The target is an RNA-binding protein from Eubacteriales, and the sequence used here may be a single domain of it.

Target sequence: MMERLPFEIGRAVQSRQGRDAGRCFVILQVVDEQFVMMADGLTRKLDHPKKKKVKHLHPKPCKMEGVAEGIASRQLLDSDLRKFLKANGLEIDQPLCKEG

The binder is a nanobody, numbered sequentially along its chain rather than by an antibody scheme.

Starting sequence: QVQLVETGGGLVQAGGSLRLSCAASGNTSSINIMGWFRQAPGKQRELVAAIYSSGTTVYADSVKGRFTISRDNTKGSVYLQMNSLKPEDTAVYYCAAYIWDESSRFVDYWGRGTQVTVSS

In silico complex, binder last:
Amino acid sequence: MMERLPFEIGRAVQSRQGRDAGRCFVILQVVDEQFVMMADGLTRKLDHPKKKKVKHLHPKPCKMEGVAEGIASRQLLDSDLRKFLKANGLEIDQPLCKEG
Amino acid sequence: QVQLVETGGGLVQAGGSLRLSCAASGNTSSINIMGWFRQAPGKQRELVAAIYSSGTTVYADSVKGRFTISRDNTKGSVYLQMNSLKPEDTAVYYCAAYIWDESSRFVDYWGRGTQVTVSS
Repeated sequence: MMERLPFEIGRAVQSRQGRDAGRCFVILQVVDEQFVMMADGLTRKLDHPKKKKVKHLHPKPCKMEGVAEGIASRQLLDSDLRKFLKANGLEIDQPLCKEG
Repeated sequence: QVQLVETGGGLVQAGGSLRLSCAASGNTSSINIMGWFRQAPGKQRELVAAIYSSGTTVYADSVKGRFTISRDNTKGSVYLQMNSLKPEDTAVYYCAAYIWDESSRFVDYWGRGTQVTVSS
């Protein structure tokens, strides 16, 4: 059976374009059919996440648990996102604008 | 600017039910998450339940199966149905609303709270 990776809270995604191209993030909120809010705890932080079109994102097979609960309780930290991405081999440690 | 007003608190016997309401006014179209927190005397404020604009709901473990959060998007209201109440549920219950914006910071708004007292 074919399984589809949904765009849902906690889903890891990789950006296909823009300043974020190649970087991975965690979905924090599904805005609508076209948009999500995402962060990686480094280049896009929890208090200033990025709104991104889902068509510019490639979903990854890993999902962070407890994200919706952590946001609502205000207990989720940027370091939690960084740890999750690192644990799944999705962290990029290069600067955002390395030739700037 | 968002203002939140809670109603529906009161005194109830253990095993009883209450329904809390939170009416939001002001610039409510930007609210992404609404929820309920509670604070008992001498304790820290804790999340009870929240509902995302997408419909996703979250609950504290201590209230799962007993409390239900719902919302009326047309009125900007959120509700907490509290069944099988226990004395441990005694607290001031606060409504909260969260706004996110790509160009700005995470912003929260809080109501004044409504007292819930559950007697044994």

The site on the target spans a helical stretch (A68, E69, I71, A72, S73), strand residues including L28, Q29, M37 and K51, and loop residues I9, L46 to P49, and R74. At the start, the binder's CDR2 lies against target I9 and A68, while its CDR1 and CDR2 both reach Q29. Its CDR3 extends from target H48 and K51 across to R74.

All structures and effects described here come from computation, not experiment. Each variant is built on the best design so far, the incumbent, and compared with it.

## Variant 1: E102Y

From what the model says, E102Y in CDR3 likely diminishes binding. Binder E102 forms a salt bridge with target K50, rests against K50 and K51, and hydrogen-bonds through its backbone to H48. Tyrosine keeps only the K51 contact, and the bond from binder S53 to target Q29 also disappears. A negative charge plausibly suits these lysines better than a neutral ring does. E102 stays.

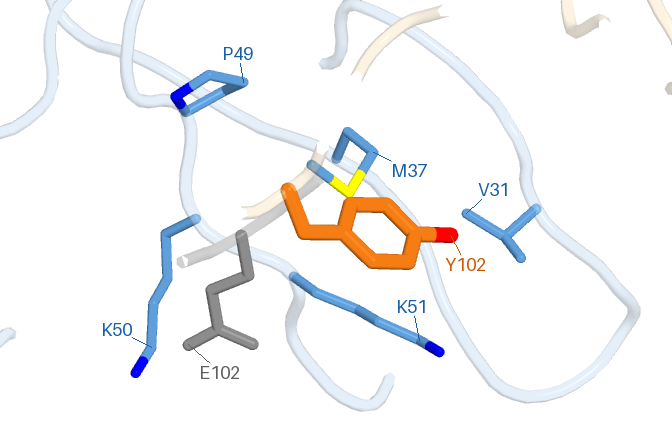
E102Y near target P49, K50 and K51, with the old side chain in gray, the new one in orange and target residues in blue. These views use one predicted model apiece and draw its polar contacts as dashes; the discussion ignores those that don't recur across predictions.

## Variant 2: Y52G, S103R

Y52G in CDR2 with S103R in CDR3 seems to diminish predicted affinity sharply. Binder Y52 covers target I9 and A68 and hydrogen-bonds to the A68 backbone, whereas S103 only grazes H48. The variant cannot be placed reliably on the target. Stripping a ring from a nonpolar patch is a plausible cause, but the arginine could also contribute. Neither mutation is kept.

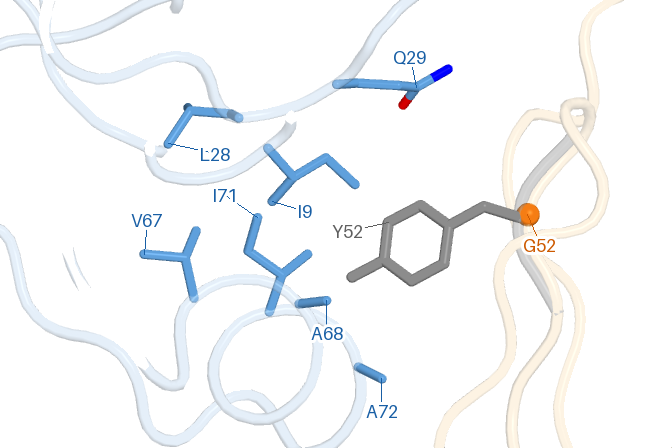
Y52G, laid onto the incumbent's pose, near target I9, A68 and I71.

## Variant 3: Y52F, S103D

With Y52F and S103D, the modelled grip on the target is about as tight as before. Phenylalanine gives up the hydrogen bond to target A68 but keeps the packing against I9 and A68 and adds I71. Binder D103 finds no stable partner, and W100 loses its contact with target Q29. The tyrosine hydroxyl looks dispensable, though gains and losses may be cancelling. The starting design remains the incumbent.

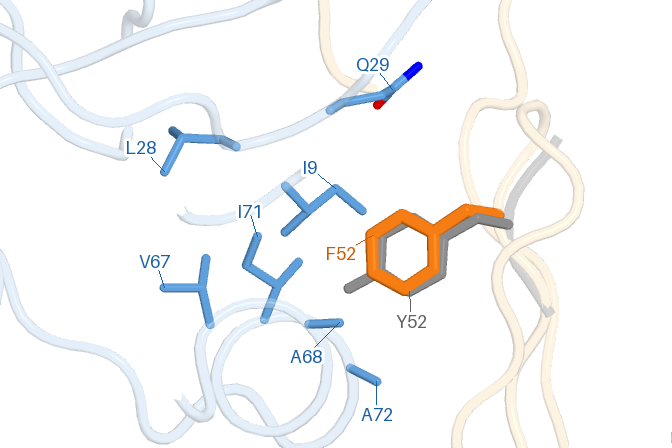
Y52F beside target I9, A68, I71 and A72.

## Variant 4: N32S, I33N, Y52F, S104N

The predicted effect of N32S and I33N in CDR1, Y52F in CDR2 and S104N in CDR3 is favorable. Binder S32 hydrogen-bonds to target Q29, where asparagine only leaned against it, and position 33 stays peripheral. F52 trades the tyrosine's hydrogen bond for broader nonpolar contact, covering target I9, A68, I71 and A72. N104 reaches target M37, whereas serine only brushed D47 and H48.

Nearby contacts rearrange too. Binder F37 gains target R74, V58 gains A72, Y98 exchanges A72 and its backbone hydrogen bond for I71, and W100 loses L28. A closer fit along the helix may underlie the gain, but no single mutation can be credited. All four carry forward in the new incumbent.

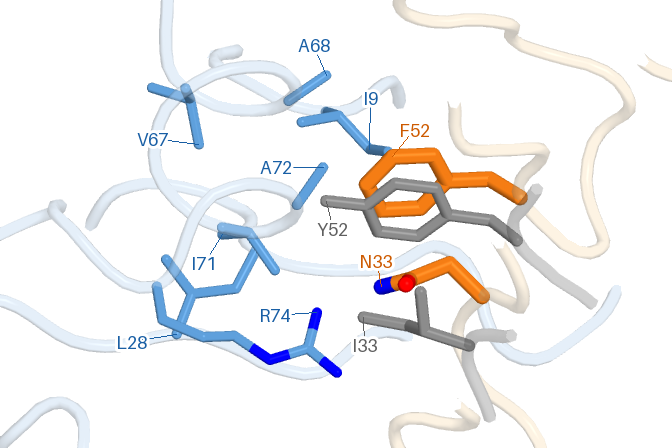
Y52F and I33N near target I9, A68, I71, A72 and R74.

## Variant 5: T56I, F106P

According to the model, T56I in CDR2 with F106P in CDR3 likely enhances binding. Position 56 remains marginal, with isoleucine skimming target I9 as well as A68. Binder P106 settles against target D47, which phenylalanine hardly reached in the incumbent. Proline restricts the backbone and may help hold CDR3 against this target loop, although the two mutations are not tested apart. Both join the incumbent.

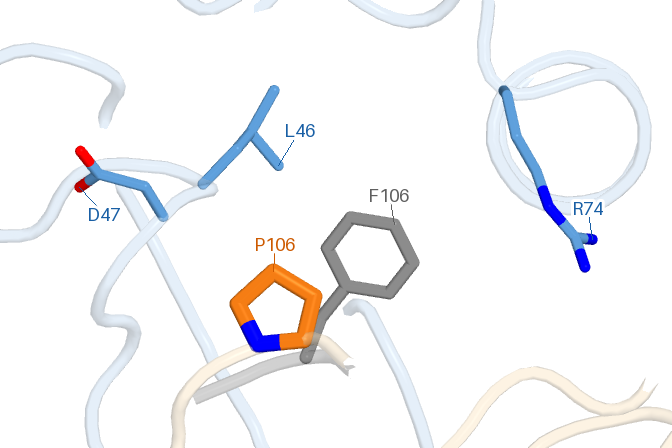
F106P near target L46, D47 and R74.

## Variant 6: S32D, A96Q, W100F, R105P

S32D in CDR1, together with A96Q, W100F and R105P in CDR3, seems to cut modelled affinity severely. In the incumbent, binder S32 and W100 both hydrogen-bond to target Q29, and R105 bonds to the D47 backbone. These bonds all vanish, although F100 still lies against target L28, Q29, M37 and P49, and P105 against H48. Q96 makes no lasting contact.

The pose shifts, and the binder also loses the contacts of F37 with target R74, S103 with H48 and N104 with M37. Removing several polar anchors at once may explain the slide. The incumbent stands.

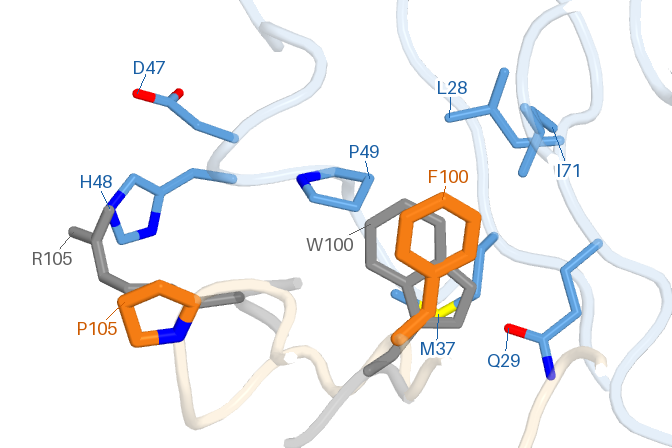
W100F and R105P near target Q29, M37, D47, H48 and P49.

## Variant 7: S32D, N33E, W100Y, S103E

With S32D, N33E, W100Y and S103E, the predicted grip is far looser than before. Each replaced residue makes a hydrogen bond in the incumbent: S32 and W100 to target Q29, N33 to R74, and S103 through its backbone to H48. No dependable pose emerges. Three new negative charges may be hard to accommodate, but the individual effects cannot be separated. The variant is dropped.

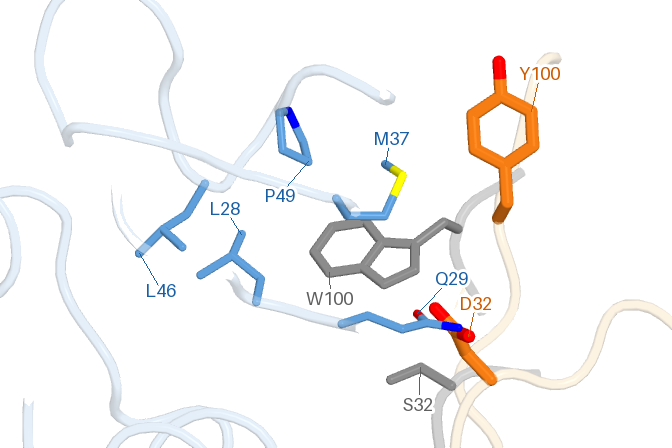
W100Y and S32D, laid onto the incumbent's pose, near target L28, Q29, M37 and P49.

## Variant 8: S32T, N33G, F52L, W100P

The computed effect of S32T, N33G, F52L and W100P is strongly detrimental. These mutations alter the CDR1 residues that bond to target Q29 and R74, and remove both the ring against the helix and the ring over M37 and P49. The model finds no convincing placement. Lost aromatic surface is a reasonable suspect, as are the backbone effects of glycine and proline. Nothing is carried forward.

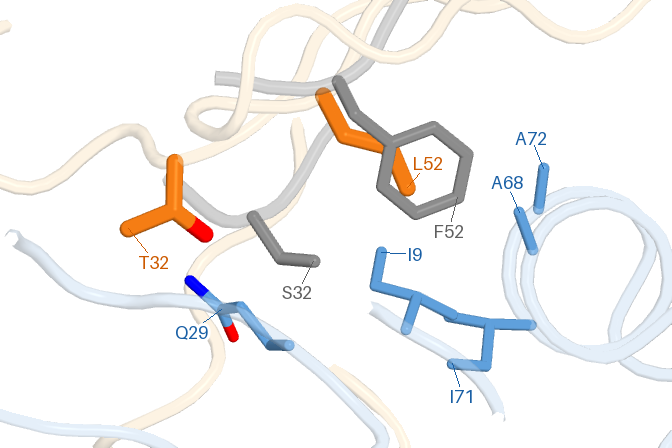
F52L and S32T near target I9, Q29, A68, I71 and A72.

## Variant 9: A96L, S103G, R105K, D108T

In the model, the CDR3 mutations A96L, S103G, R105K and D108T likely weaken binding greatly. Binder L96 and G103 have no consistent contacts, so the backbone bond from position 103 to target H48 is gone. K105 retains the positive charge but only brushes D47 and H48, losing arginine's bond to the D47 backbone. T108 still touches and hydrogen-bonds to target R74, without the salt bridge.

The pose moves, breaking the links from binder W100 to target Q29 and from N104 to M37. Arginine's shape and hydrogen-bonding ability may matter beyond its charge, though this variant does not isolate that. The incumbent is unchanged.

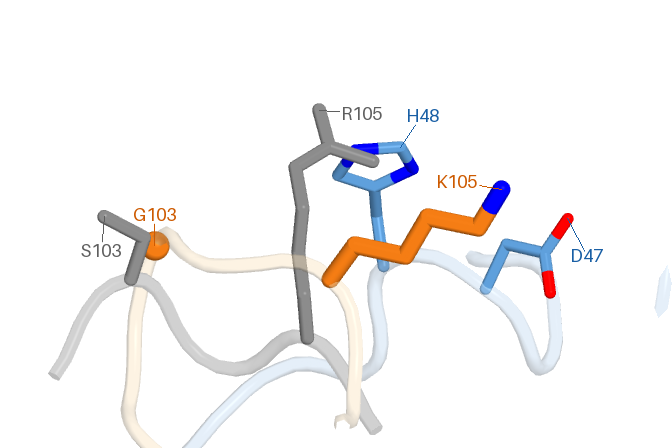
R105K and S103G beside target D47 and H48.

## Variant 10: W100Y

W100Y on its own seems to enhance predicted affinity. Tryptophan contacts target L28, M37 and P49 and hydrogen-bonds to Q29. Tyrosine keeps M37 and P49 and rests against Q29, giving up L28 and the hydrogen bond. These contacts do not explain the gain, though the smaller ring may fit more comfortably.

Variant 7 contained the same mutation, so its setback probably came from the other changes or their combination. Y100 enters the incumbent.

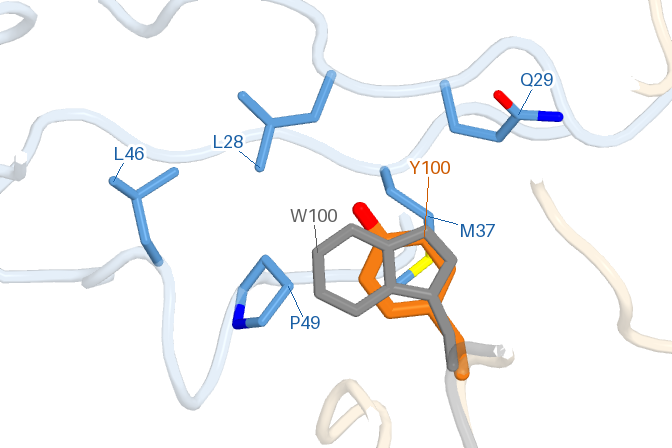
W100Y near target L28, Q29, M37 and P49.

## Variant 11: Y98L

With Y98L in CDR3, the modelled hold on the target is much looser than before. Binder Y98 lies against target I71 and R74, and with leucine there the model cannot settle on a pose. A flat aromatic ring can meet both an aliphatic side chain and an arginine, which a shorter, branched leucine probably cannot do as well. Y98 stays.

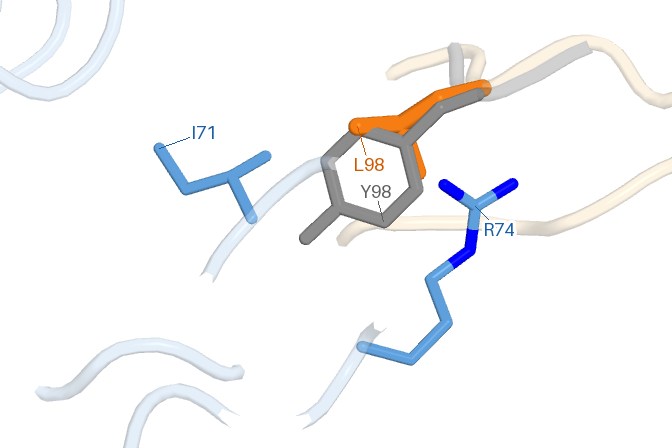
Y98L, laid onto the incumbent's pose, beside target I71 and R74.

## Variant 12: F52Y, S103Y

The predicted effect of F52Y with S103Y is heavily unfavorable. F52 sits against target I9, A68, I71 and A72, and the S103 backbone bonds to H48, but the variant has no trustworthy pose. Tyrosine at 52 was compatible with the starting design, so the bulky ring at 103 is a natural suspect. The rearranged interface might also have less room for a hydroxyl at 52. Both mutations are discarded.

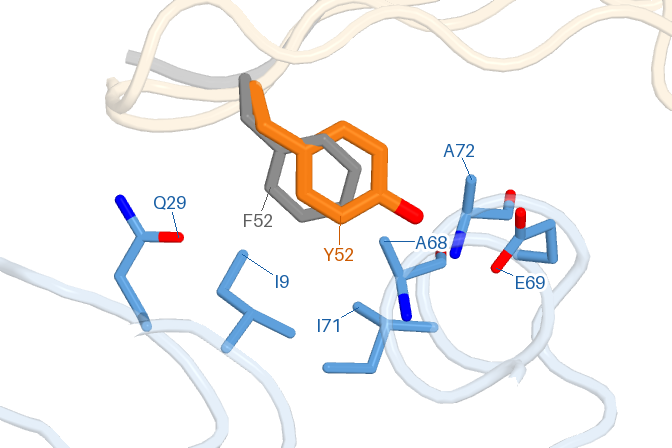
F52Y, laid onto the incumbent's pose, near target I9, A68, I71 and A72.

## Variant 13: Y98R

From what the model says, Y98R likely diminishes binding drastically. It replaces the ring against target I71 and R74 with a flexible cation, and the binder's placement becomes uncertain. Repulsion from R74 may contribute, but neutral leucine also fares badly, so loss of the ring is the simpler explanation. The incumbent keeps Y98.

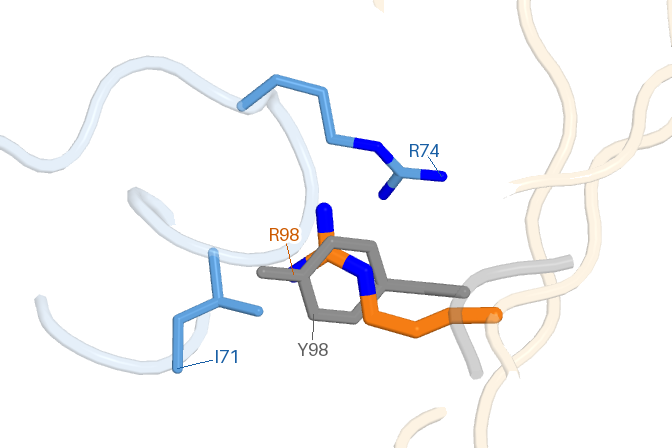
Y98R, laid onto the incumbent's pose, beside target I71 and R74.

## Variant 14: A97G, Y98R, N104H, D108Q

A97G, Y98R, N104H and D108Q, all in CDR3, seem to reduce computed affinity steeply. In the incumbent, A97 is at the fringe of target R74, Y98 meets I71 and R74, N104 touches M37, and D108 pairs with the charge of R74. No reliable complex is found. Y98R alone has a similar result, so little can be inferred about the other three. None is retained.

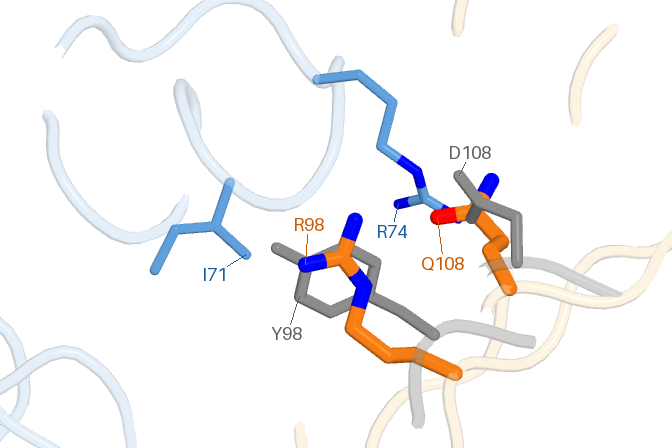
Y98R and D108Q, laid onto the incumbent's pose, near target I71 and R74.

## Variant 15: Y100T, R105S, P106E, D108S

With Y100T, R105S, P106E and D108S, the expected grip is far weaker than before. The mutations remove the ring over target M37 and P49, the arginine bonded to D47 and H48, and the salt bridge to R74. They also put a glutamate where proline touched acidic D47. The model cannot position this variant with confidence, and any of these changes could be responsible. The incumbent stands.

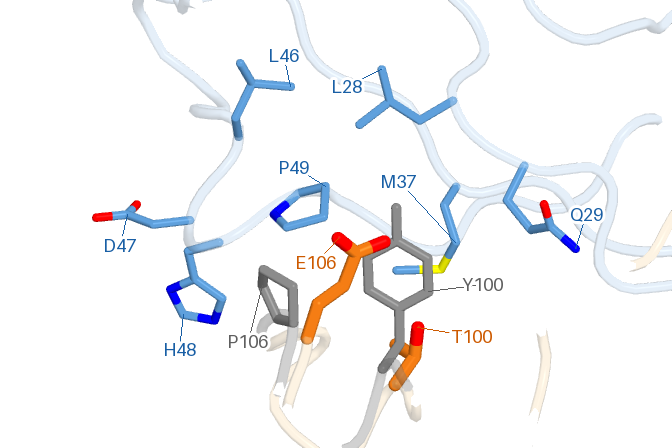
P106E and Y100T, laid onto the incumbent's pose, near target Q29, M37, D47 and P49.

## Variant 16: I56E, Y98A, S103V, R105A

The modelled effect of I56E, Y98A, S103V and R105A is strongly detrimental. I56 lightly touches target I9 and A68, Y98 meets I71 and R74, and S103 and R105 hold the loop at D47 and H48. The variant yields no credible pose. Truncating Y98 fits the earlier losses at that position, though the other mutations may add to the damage. All four are set aside.

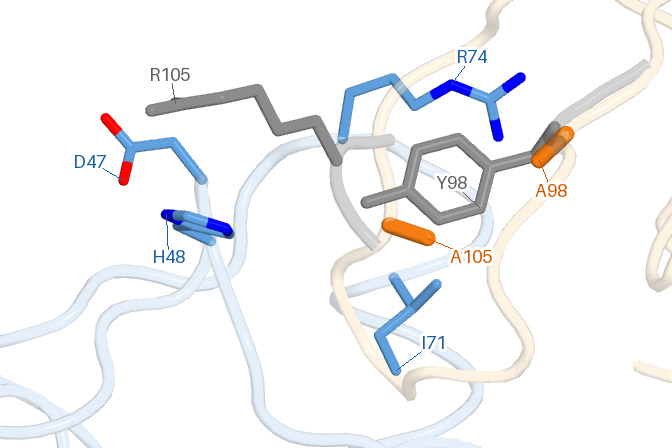
R105A and Y98A, laid onto the incumbent's pose, near target D47, H48, I71 and R74.

## Variant 17: F52L, A96P, R105Q, D108G

By the model's account, F52L, A96P, R105Q and D108G likely impair binding severely. The binder loses its ring against the target helix, its arginine at D47 and H48, and its charge pair with R74, while proline at the peripheral position 96 could distort the base of CDR3. The pose is unresolved, so the blame cannot be divided. The incumbent is retained.

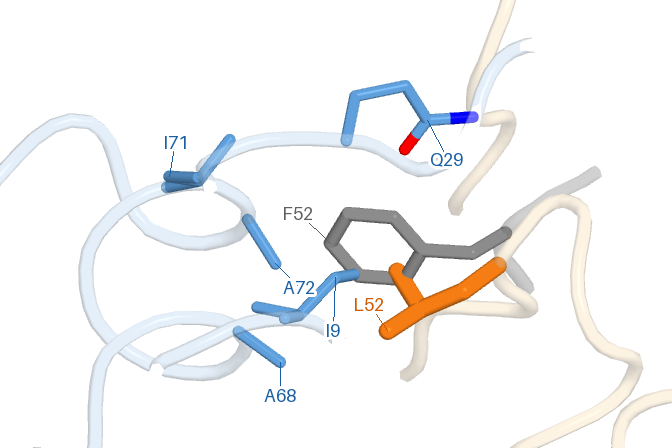
F52L, laid onto the incumbent's pose, near target I9, A68, I71 and A72.

## The resulting design

The best design is variant 10, which carries N32S, I33N, Y52F, T56I, W100Y, S104N and F106P. It is predicted to bind far better than the start, and its interface is modelled with confidence.

Final sequence: QVQLVETGGGLVQAGGSLRLSCAASGNTSSISNMGWFRQAPGKQRELVAAIFSSGITVYADSVKGRFTISRDNTKGSVYLQMNSLKPEDTAVYYCAAYIYDESNRPVDYWGRGTQVTVSS

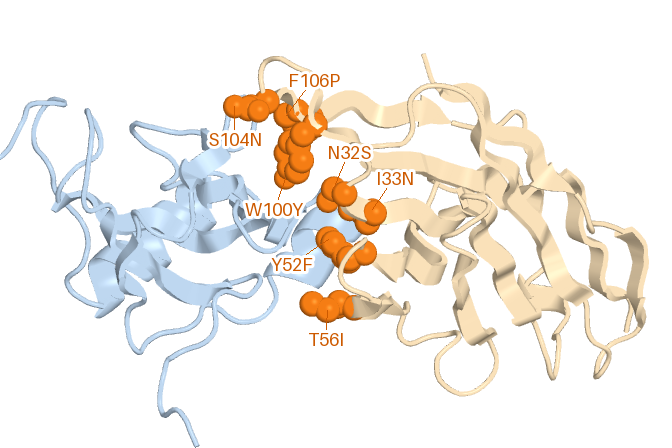
The whole final complex, with the target in pale blue, the binder in pale orange and side chains that differ from the start as orange spheres.

## What this target wants

The predictions favor aromatic side chains at three binder positions: F52 against target I9, A68, I71 and A72, Y98 against I71 and R74, and Y100 over Q29, M37 and P49. Single mutations support Y98 over leucine or arginine, and Y100 over tryptophan. Binder F37, L47 and V58 extend the nonpolar cover along the helix and on to R74.

Around this core, the favored design uses small hydroxyl side chains, S32 and S53, to bond to target Q29, and acidic D108 to pair with R74. Binder N104 meets target M37, while the S103 backbone, R105 and P106 hold the loop at D47 and H48. These preferences are less certain, since the positions were changed only in groups or not at all.

The predictions argue against removing the rings at 52, 98 or 100, and against trading E102 for tyrosine, at least in the starting design. They also discourage disturbing several polar anchors together, since every combination that replaces R105 or D108 fares much worse.